Interviewer: What surface does the binder cover on the spore protease YyaC from Amphibacillus?

Designer: Two helical stretches and nearby loops, with exposed aromatic rings among polar side chains. Every structure and binding effect here is a computational prediction, not a measurement.

Interviewer: The target reads: MKLSRHSHKQTTKVSVSYKDSFIEQYIGQFIYQWLPFDSSEFVIACIGSDRSTGDALGPLVGSLLSKRKHSVYHVYGTLEKPIHALNIKDRLDYIKQKHQNAFIIAVDACLGSSQSVGNINASIGPLKPGLALKKDLPEVGHLNITGIVNISSPIDFITLQNTRLNLVFKQAEIISRALSYAEYLFFNHDKISNQS

The starting minibinder, 78 residues long, reads: DEELILDIIANIGKNVKKELKTLTPEEREQMIEYVEKELPKARASSPPKSPLGQIIQFLEIIASFLIKLIAARKAAQQ

Structure prediction before any mutation:
Amino acid sequence: MKLSRHSHKQTTKVSVSYKDSFIEQYIGQFIYQWLPFDSSEFVIACIGSDRSTGDALGPLVGSLLSKRKHSVYHVYGTLEKPIHALNIKDRLDYIKQKHQNAFIIAVDACLGSSQSVGNINASIGPLKPGLALKKDLPEVGHLNITGIVNISSPIDFITLQNTRLNLVFKQAEIISRALSYAEYLFFNHDKISNQS
Amino acid sequence: DEELILDIIANIGKNVKKELKTLTPEEREQMIEYVEKELPKARASSPPKSPLGQIIQFLEIIASFLIKLIAARKAAQQ
């Protein structure tokens, strides 16, 4: 086993309940720690559609972020123009072509245990679009954010349709605010993790 | 973007106020000591660019303490 010259691992994932008073700060600080400070392009790739409430998390985040007048985020995947299973390969190719050196943050809903419903997860690495999209789809991004919108079951299609929009919208508001906070931190704080 | 900064202040401030009501007198003193120690360090290493930035930085230090306190309370419940 070989450790890096720093031998310290930054936290590579976090999971926080949507009921936590500081969830926006937790998730926003996590995102900020991993934003490359030499990058000037950031993409938010929001995966999902409004065909069911359980699949709407990504597009809701994208639509909320798109309301901001001044942001460095290039936002893809909104309620009006979603990124879903049928177009994700073409949309990702377009994004990579247009933003060749961008740091890409992927956002999607997922299903989990009953204890984890409502949690928002953020982790380093690409998003692996899963049961919500129901296909073997390309991995997305360099950092991913997922909201657990309902329990996992053998009938995920029905579960997604029966997912409460209220929870999904609360998670979308939190994720959009966390991303906005990370953007604020990026332009207004020196990064502690910068390793000379 | 002043509107973004004001939204951040409002959101952090509301949650800080909520959690401050849960502190014991001892925890409140620990928070004050933490702020007195950490705020000058934060301002030296990352000087705020505006008066609103100063407010956010102050709230961030308080929030950092509260985050650690909540984590410690959860660990003690195991």

How does I67N, in the binder's third helix, alter the interaction?

Designer: The predicted interaction is essentially unaltered, so the parent sequence stays. Asparagine touches the target's Phe22 and Tyr26 as isoleucine does, suggesting this spot tolerates polarity, although binder Lys74 loses its salt bridge to target Asp20.

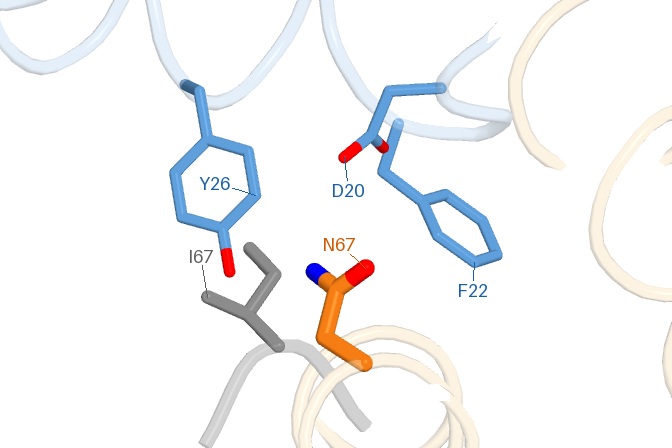
I67N near the target's Asp20, Phe22 and Tyr26, with the old side chain gray, the new one orange and target residues blue. These views use one predicted model apiece and draw its polar contacts as dashes; the description keeps to bonds found in a majority of the models.

Interviewer: Does a design with I8T, I56M and K74M improve on the parent sequence?

Designer: No, predicted binding declines. Threonine still meets the target's Tyr181 and Tyr184, and Met56 still meets Tyr184, but Met74 cannot keep the Asp20 salt bridge. Binder Glu60 also loses its hydrogen bond to Tyr181. The blame cannot be assigned to one mutation.

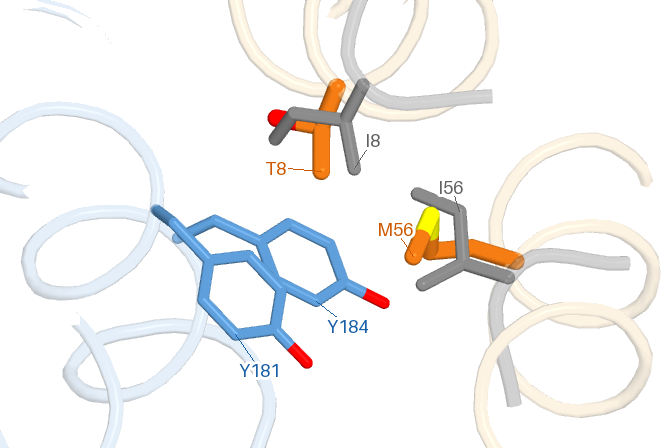
I8T and I56M beside the target's Tyr181 and Tyr184.

Interviewer: Is S46V, in the loop after the second helix, harmful or helpful?

Designer: Very harmful, the prediction suggests, with no reliable bound arrangement. Serine hydrogen-bonds to the backbone of target Asp190. Valine's branched, nonpolar side chain cannot, which may explain the loss.

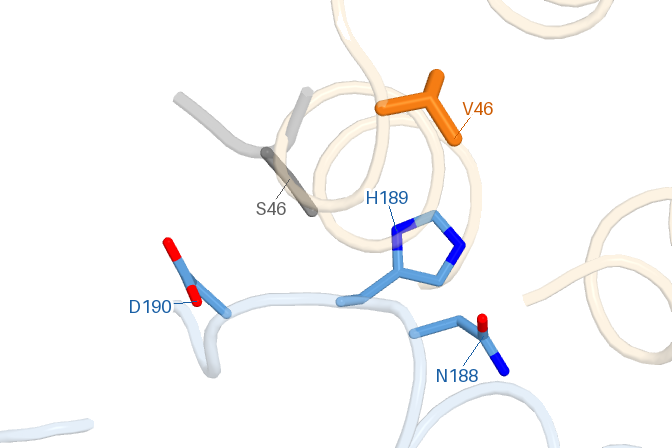
S46V overlaid on the parent pose, near the target's Asn188, His189 and Asp190.

Interviewer: Is binding impaired by I12V, E19G and S46V together?

Designer: Yes, severely in the model, and the binder's placement is uncertain. The mutations shorten Ile12, which rests against the target's Gln25 and Tyr181, and remove the Glu19 side chain that hydrogen-bonds to target Ser21. Since S46V alone is so damaging, the other two cannot be judged.

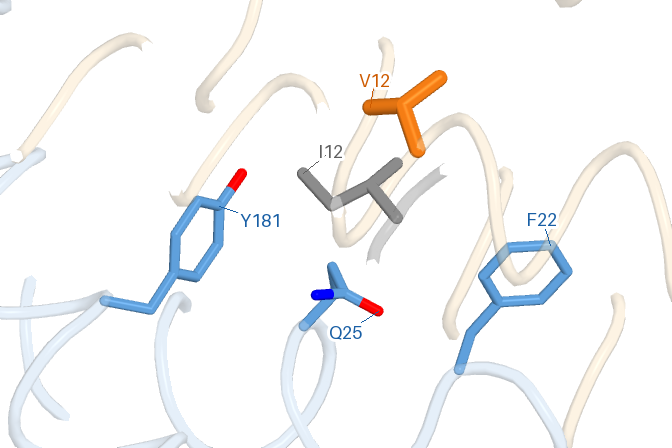
I12V overlaid on the parent pose, with the target's Phe22, Gln25 and Tyr181.

Interviewer: How would a binder carrying I5E, S45A and S46N fare?

Designer: Far better, by prediction, and it becomes the parent sequence. Asn46 keeps serine's hydrogen bond to the Asp190 backbone and adds packing against target His189, while binder Lys49 now reaches target Asn188. Glu5 lies against Tyr184 as isoleucine does, and position 45 only grazes Asp190 either way. A polar side chain with more reach plausibly suits the loop, but the three mutations share the credit.

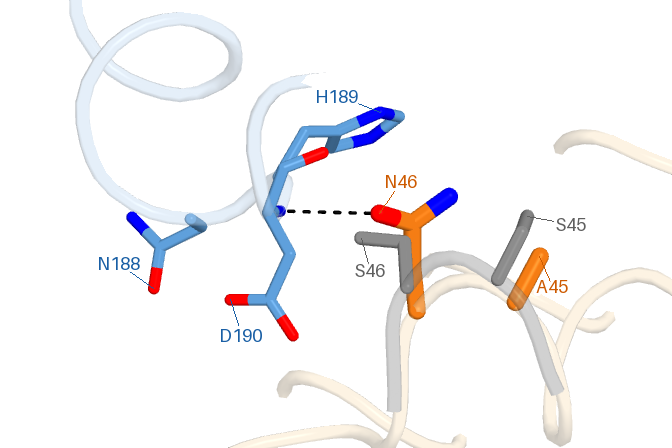
S46N and S45A beside the target's Asn188, His189 and Asp190.

Interviewer: Is G53W, in the third helix, likely to harm binding?

Designer: Yes, a large loss is expected. Glycine just brushes target Tyr184, whereas tryptophan hydrogen-bonds to it and presses on Asn188. However, binder Lys49 loses both Asn188 and its hydrogen bond to the backbone of target Phe187. The bulky ring probably displaces that loop.

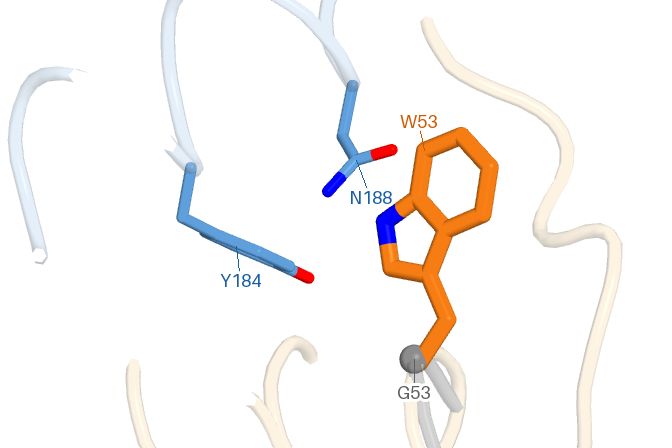
G53W with the target's Tyr184 and Asn188.

Interviewer: What does L4K, in the first helix, do to the interaction?

Designer: It greatly diminishes it in the prediction. Leucine nestles against the target's Arg68, Ser180 and Tyr184. Lysine trades that for a salt bridge to Glu183 and a hydrogen bond to the His70 backbone, while bringing its positive charge close to Arg68. Repulsion and lost packing seem to outweigh the new bonds.

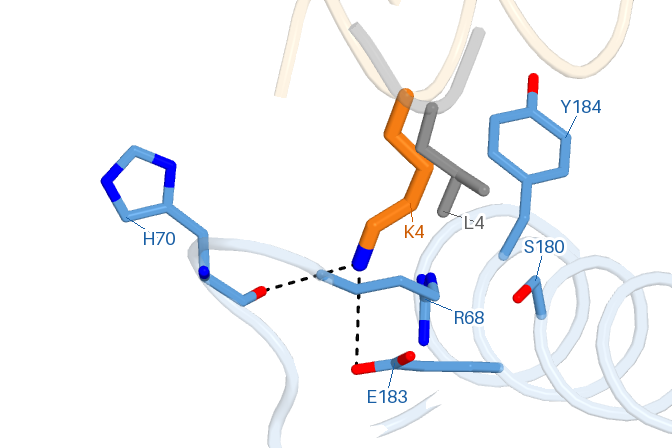
L4K among the target's Arg68, His70, Ser180, Glu183 and Tyr184.

Interviewer: Do D1N, I8M and K49E together improve binding?

Designer: No, computed binding falls sharply, and no dependable pose emerges. Asparagine lacks the charge that pairs Asp1 with target Arg68, methionine reshapes the side chain against the two tyrosines, and glutamate reverses Lys49's charge beside the Phe187 backbone. Any of these could contribute.

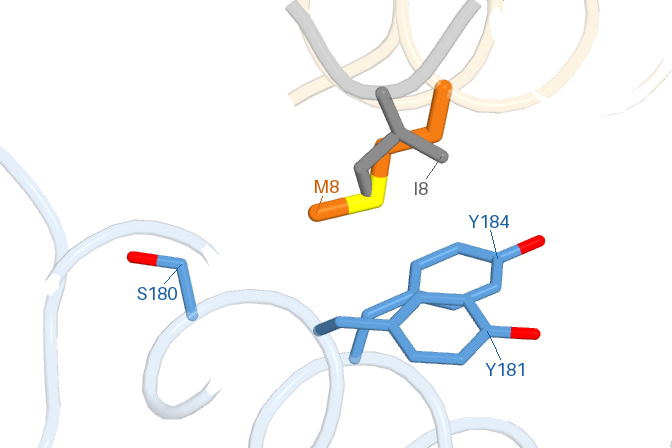
I8M near the target's Ser180, Tyr181 and Tyr184.

Interviewer: Does A63M, in the third helix, help or hurt?

Designer: Neither, according to the prediction, so alanine stays. Methionine keeps the contact with target Phe22 and extends to Gln25. There appears to be room for a longer nonpolar side chain, but little reward.

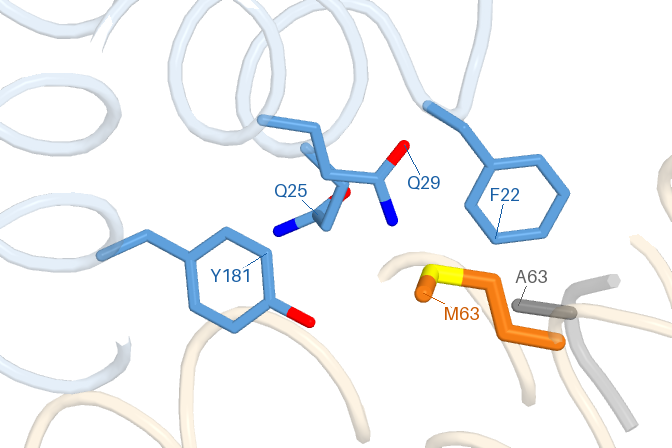
A63M with the target's Phe22, Gln25, Gln29 and Tyr181.

Interviewer: Does N15Q, in the first helix, impair binding?

Designer: No, modelled binding is preserved, and the parent sequence stands. Asparagine hydrogen-bonds to the backbone of target Ser21. The longer glutamine also bonds to Ser21 and leans on Phe22, so either amide seems to serve.

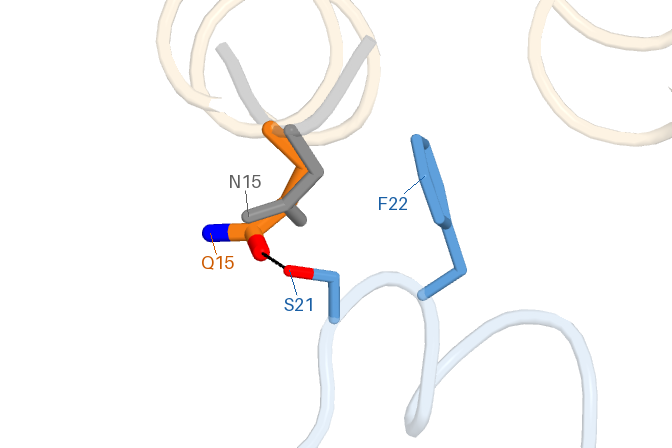
N15Q beside the target's Ser21 and Phe22.

Interviewer: How would a design with E5Q, N15F and E60Q compare with the parent sequence?

Designer: It is predicted to do far worse, without a trustworthy pose. Phenylalanine replaces the amide bonded to Ser21 with a bulky ring, while the glutamines remove charges beside the target's Tyr184 and Tyr181. This design cannot separate those effects.

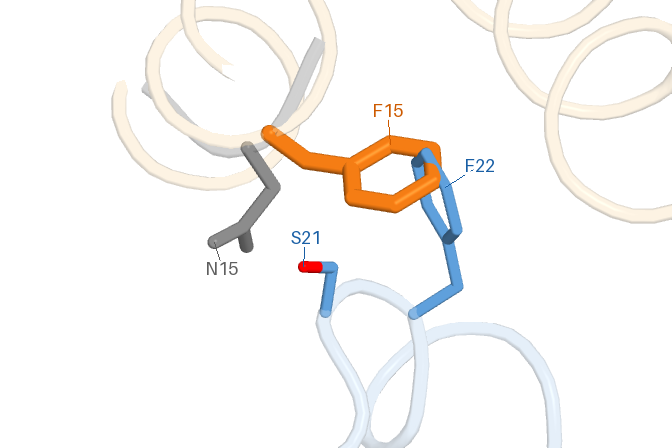
N15F overlaid on the parent pose, next to the target's Ser21 and Phe22.

Interviewer: Is A63N likely to be harmful?

Designer: Yes, markedly so in the prediction. Asparagine still touches target Phe22 and adds a hydrogen bond to Gln25, so the contacts don't explain it. With alanine and methionine both tolerated, I suspect a cost from burying a polar amide, or from asparagine's poor fit in helices.

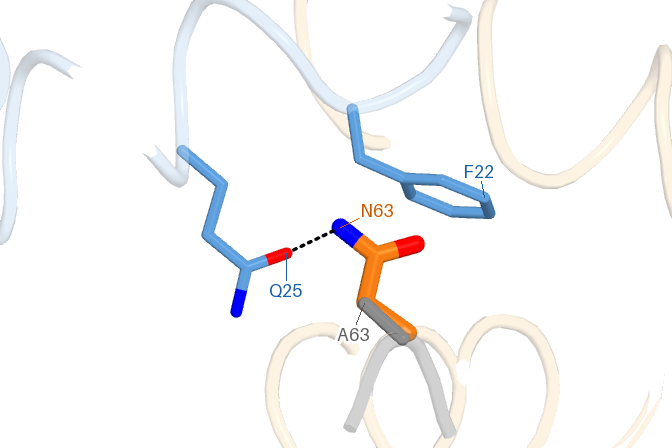
A63N with the target's Phe22 and Gln25.

Interviewer: How does N11S, in the first helix, change the interaction?

Designer: The computed interaction is much the same, so it isn't kept. Asparagine rests against target Arg177, while serine hydrogen-bonds to target Glu24 instead, apparently an even exchange.

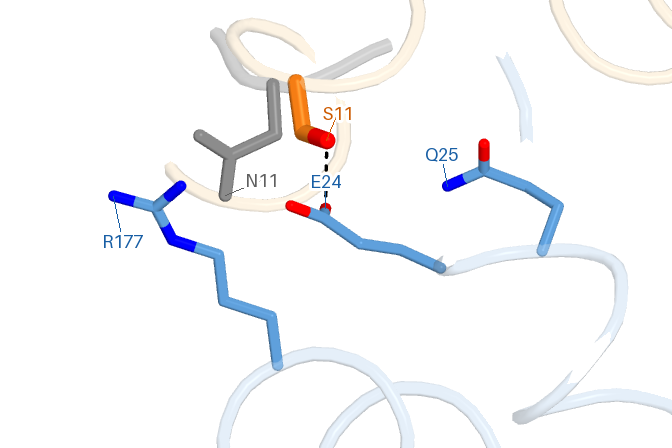
N11S among the target's Glu24, Gln25 and Arg177.

Interviewer: Is binding better with D1I, at the binder's N-terminus?

Designer: No, it is predicted to weaken. Aspartate forms a salt bridge with target Arg68 and touches His70, whereas isoleucine makes no lasting contact. That points to a useful charge pair.

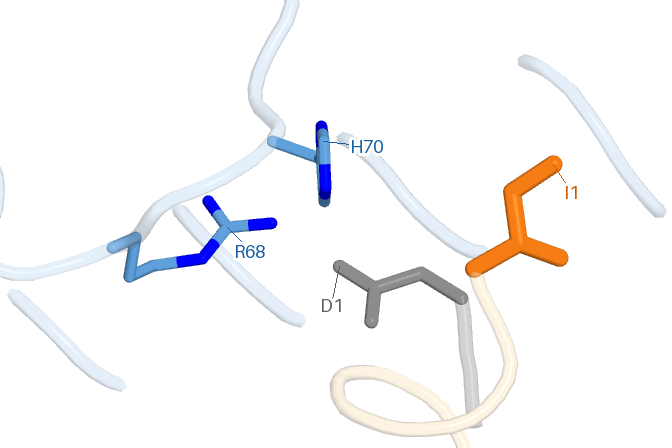
D1I near the target's Arg68 and His70.

Interviewer: Are D1S, L4G and L66R, combined, helpful or harmful?

Designer: Strongly harmful in the model, which finds no convincing placement. Serine gives up the charge facing Arg68, glycine removes Leu4's packing, and arginine puts a charge where Leu66 meets target Phe22. Each is a plausible cause, but none is isolated.

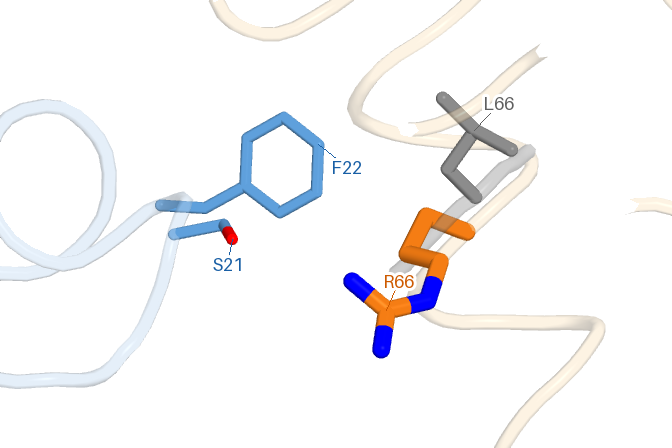
L66R overlaid on the parent pose, by the target's Ser21 and Phe22.

Interviewer: Is binding impaired by E60Q alone, in the third helix?

Designer: No, predicted binding improves, and this becomes the parent sequence. Glutamine keeps glutamate's hydrogen bond to target Tyr181, perhaps at a lower cost of shedding water because it is neutral. Binder Asn11 gains Glu24 and a hydrogen bond to Gln25, though Asn15 loses its bond to the Ser21 backbone. The earlier loss with E5Q and N15F therefore probably involves one or both of those.

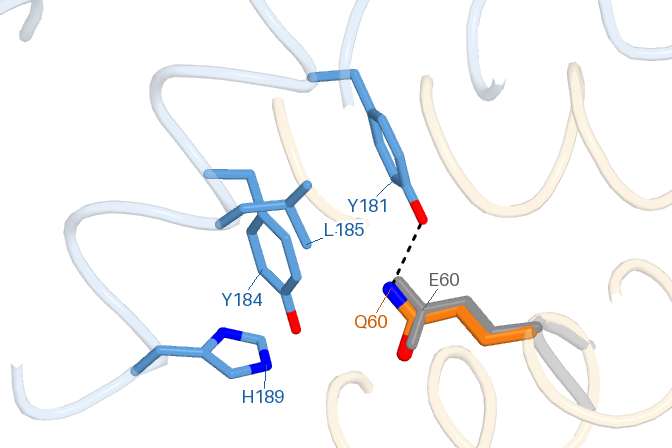
E60Q with the target's Tyr181, Tyr184, Leu185 and His189.

Interviewer: Which design is best overall?

Designer: The one carrying I5E, S45A, S46N and E60Q. It has a confidently modelled interface and is predicted to bind far better than the start: DEELELDIIANIGKNVKKELKTLTPEEREQMIEYVEKELPKARAANPPKSPLGQIIQFLQIIASFLIKLIAARKAAQQ

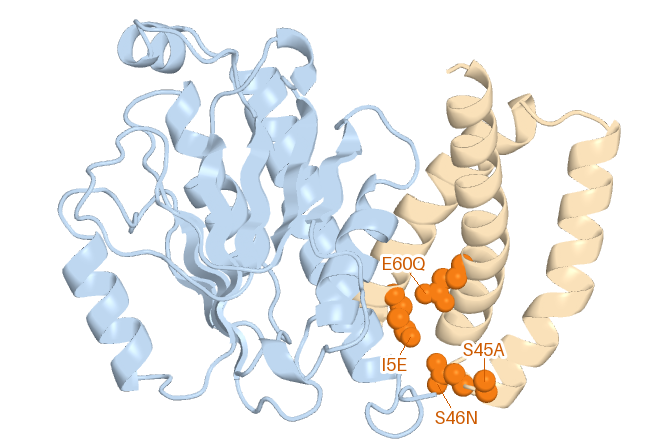
The whole final complex, with the target pale blue, the binder pale orange and side chains that differ from the start as orange spheres.

Interviewer: What does this target want from a binder?

Designer: The predictions favor largely nonpolar cover for its aromatic rings. Binder Leu4, Ile8 and Ile56 lie against target Tyr184, with Ile8 also on Tyr181, while Val16, Ala63, Leu66, Ile67 and Ile70 surround target Phe22.

Around that, they favor an acid at binder position 1 for Arg68, a neutral amide at 60 for Tyr181, and a hydrogen-bonding side chain at 46 for the loop around His189. The best design also keeps binder Asn11 bonded to Glu24 and Gln25, Glu19 to Ser21, Lys49 to the Phe187 backbone and Lys74 to Asp20.

Binder positions 11, 15 and 67 tolerate the polar replacements tried. The predictions argue against lysine at 4, valine at 46, tryptophan at 53 and asparagine at 63, even where the mutation brings a new hydrogen bond.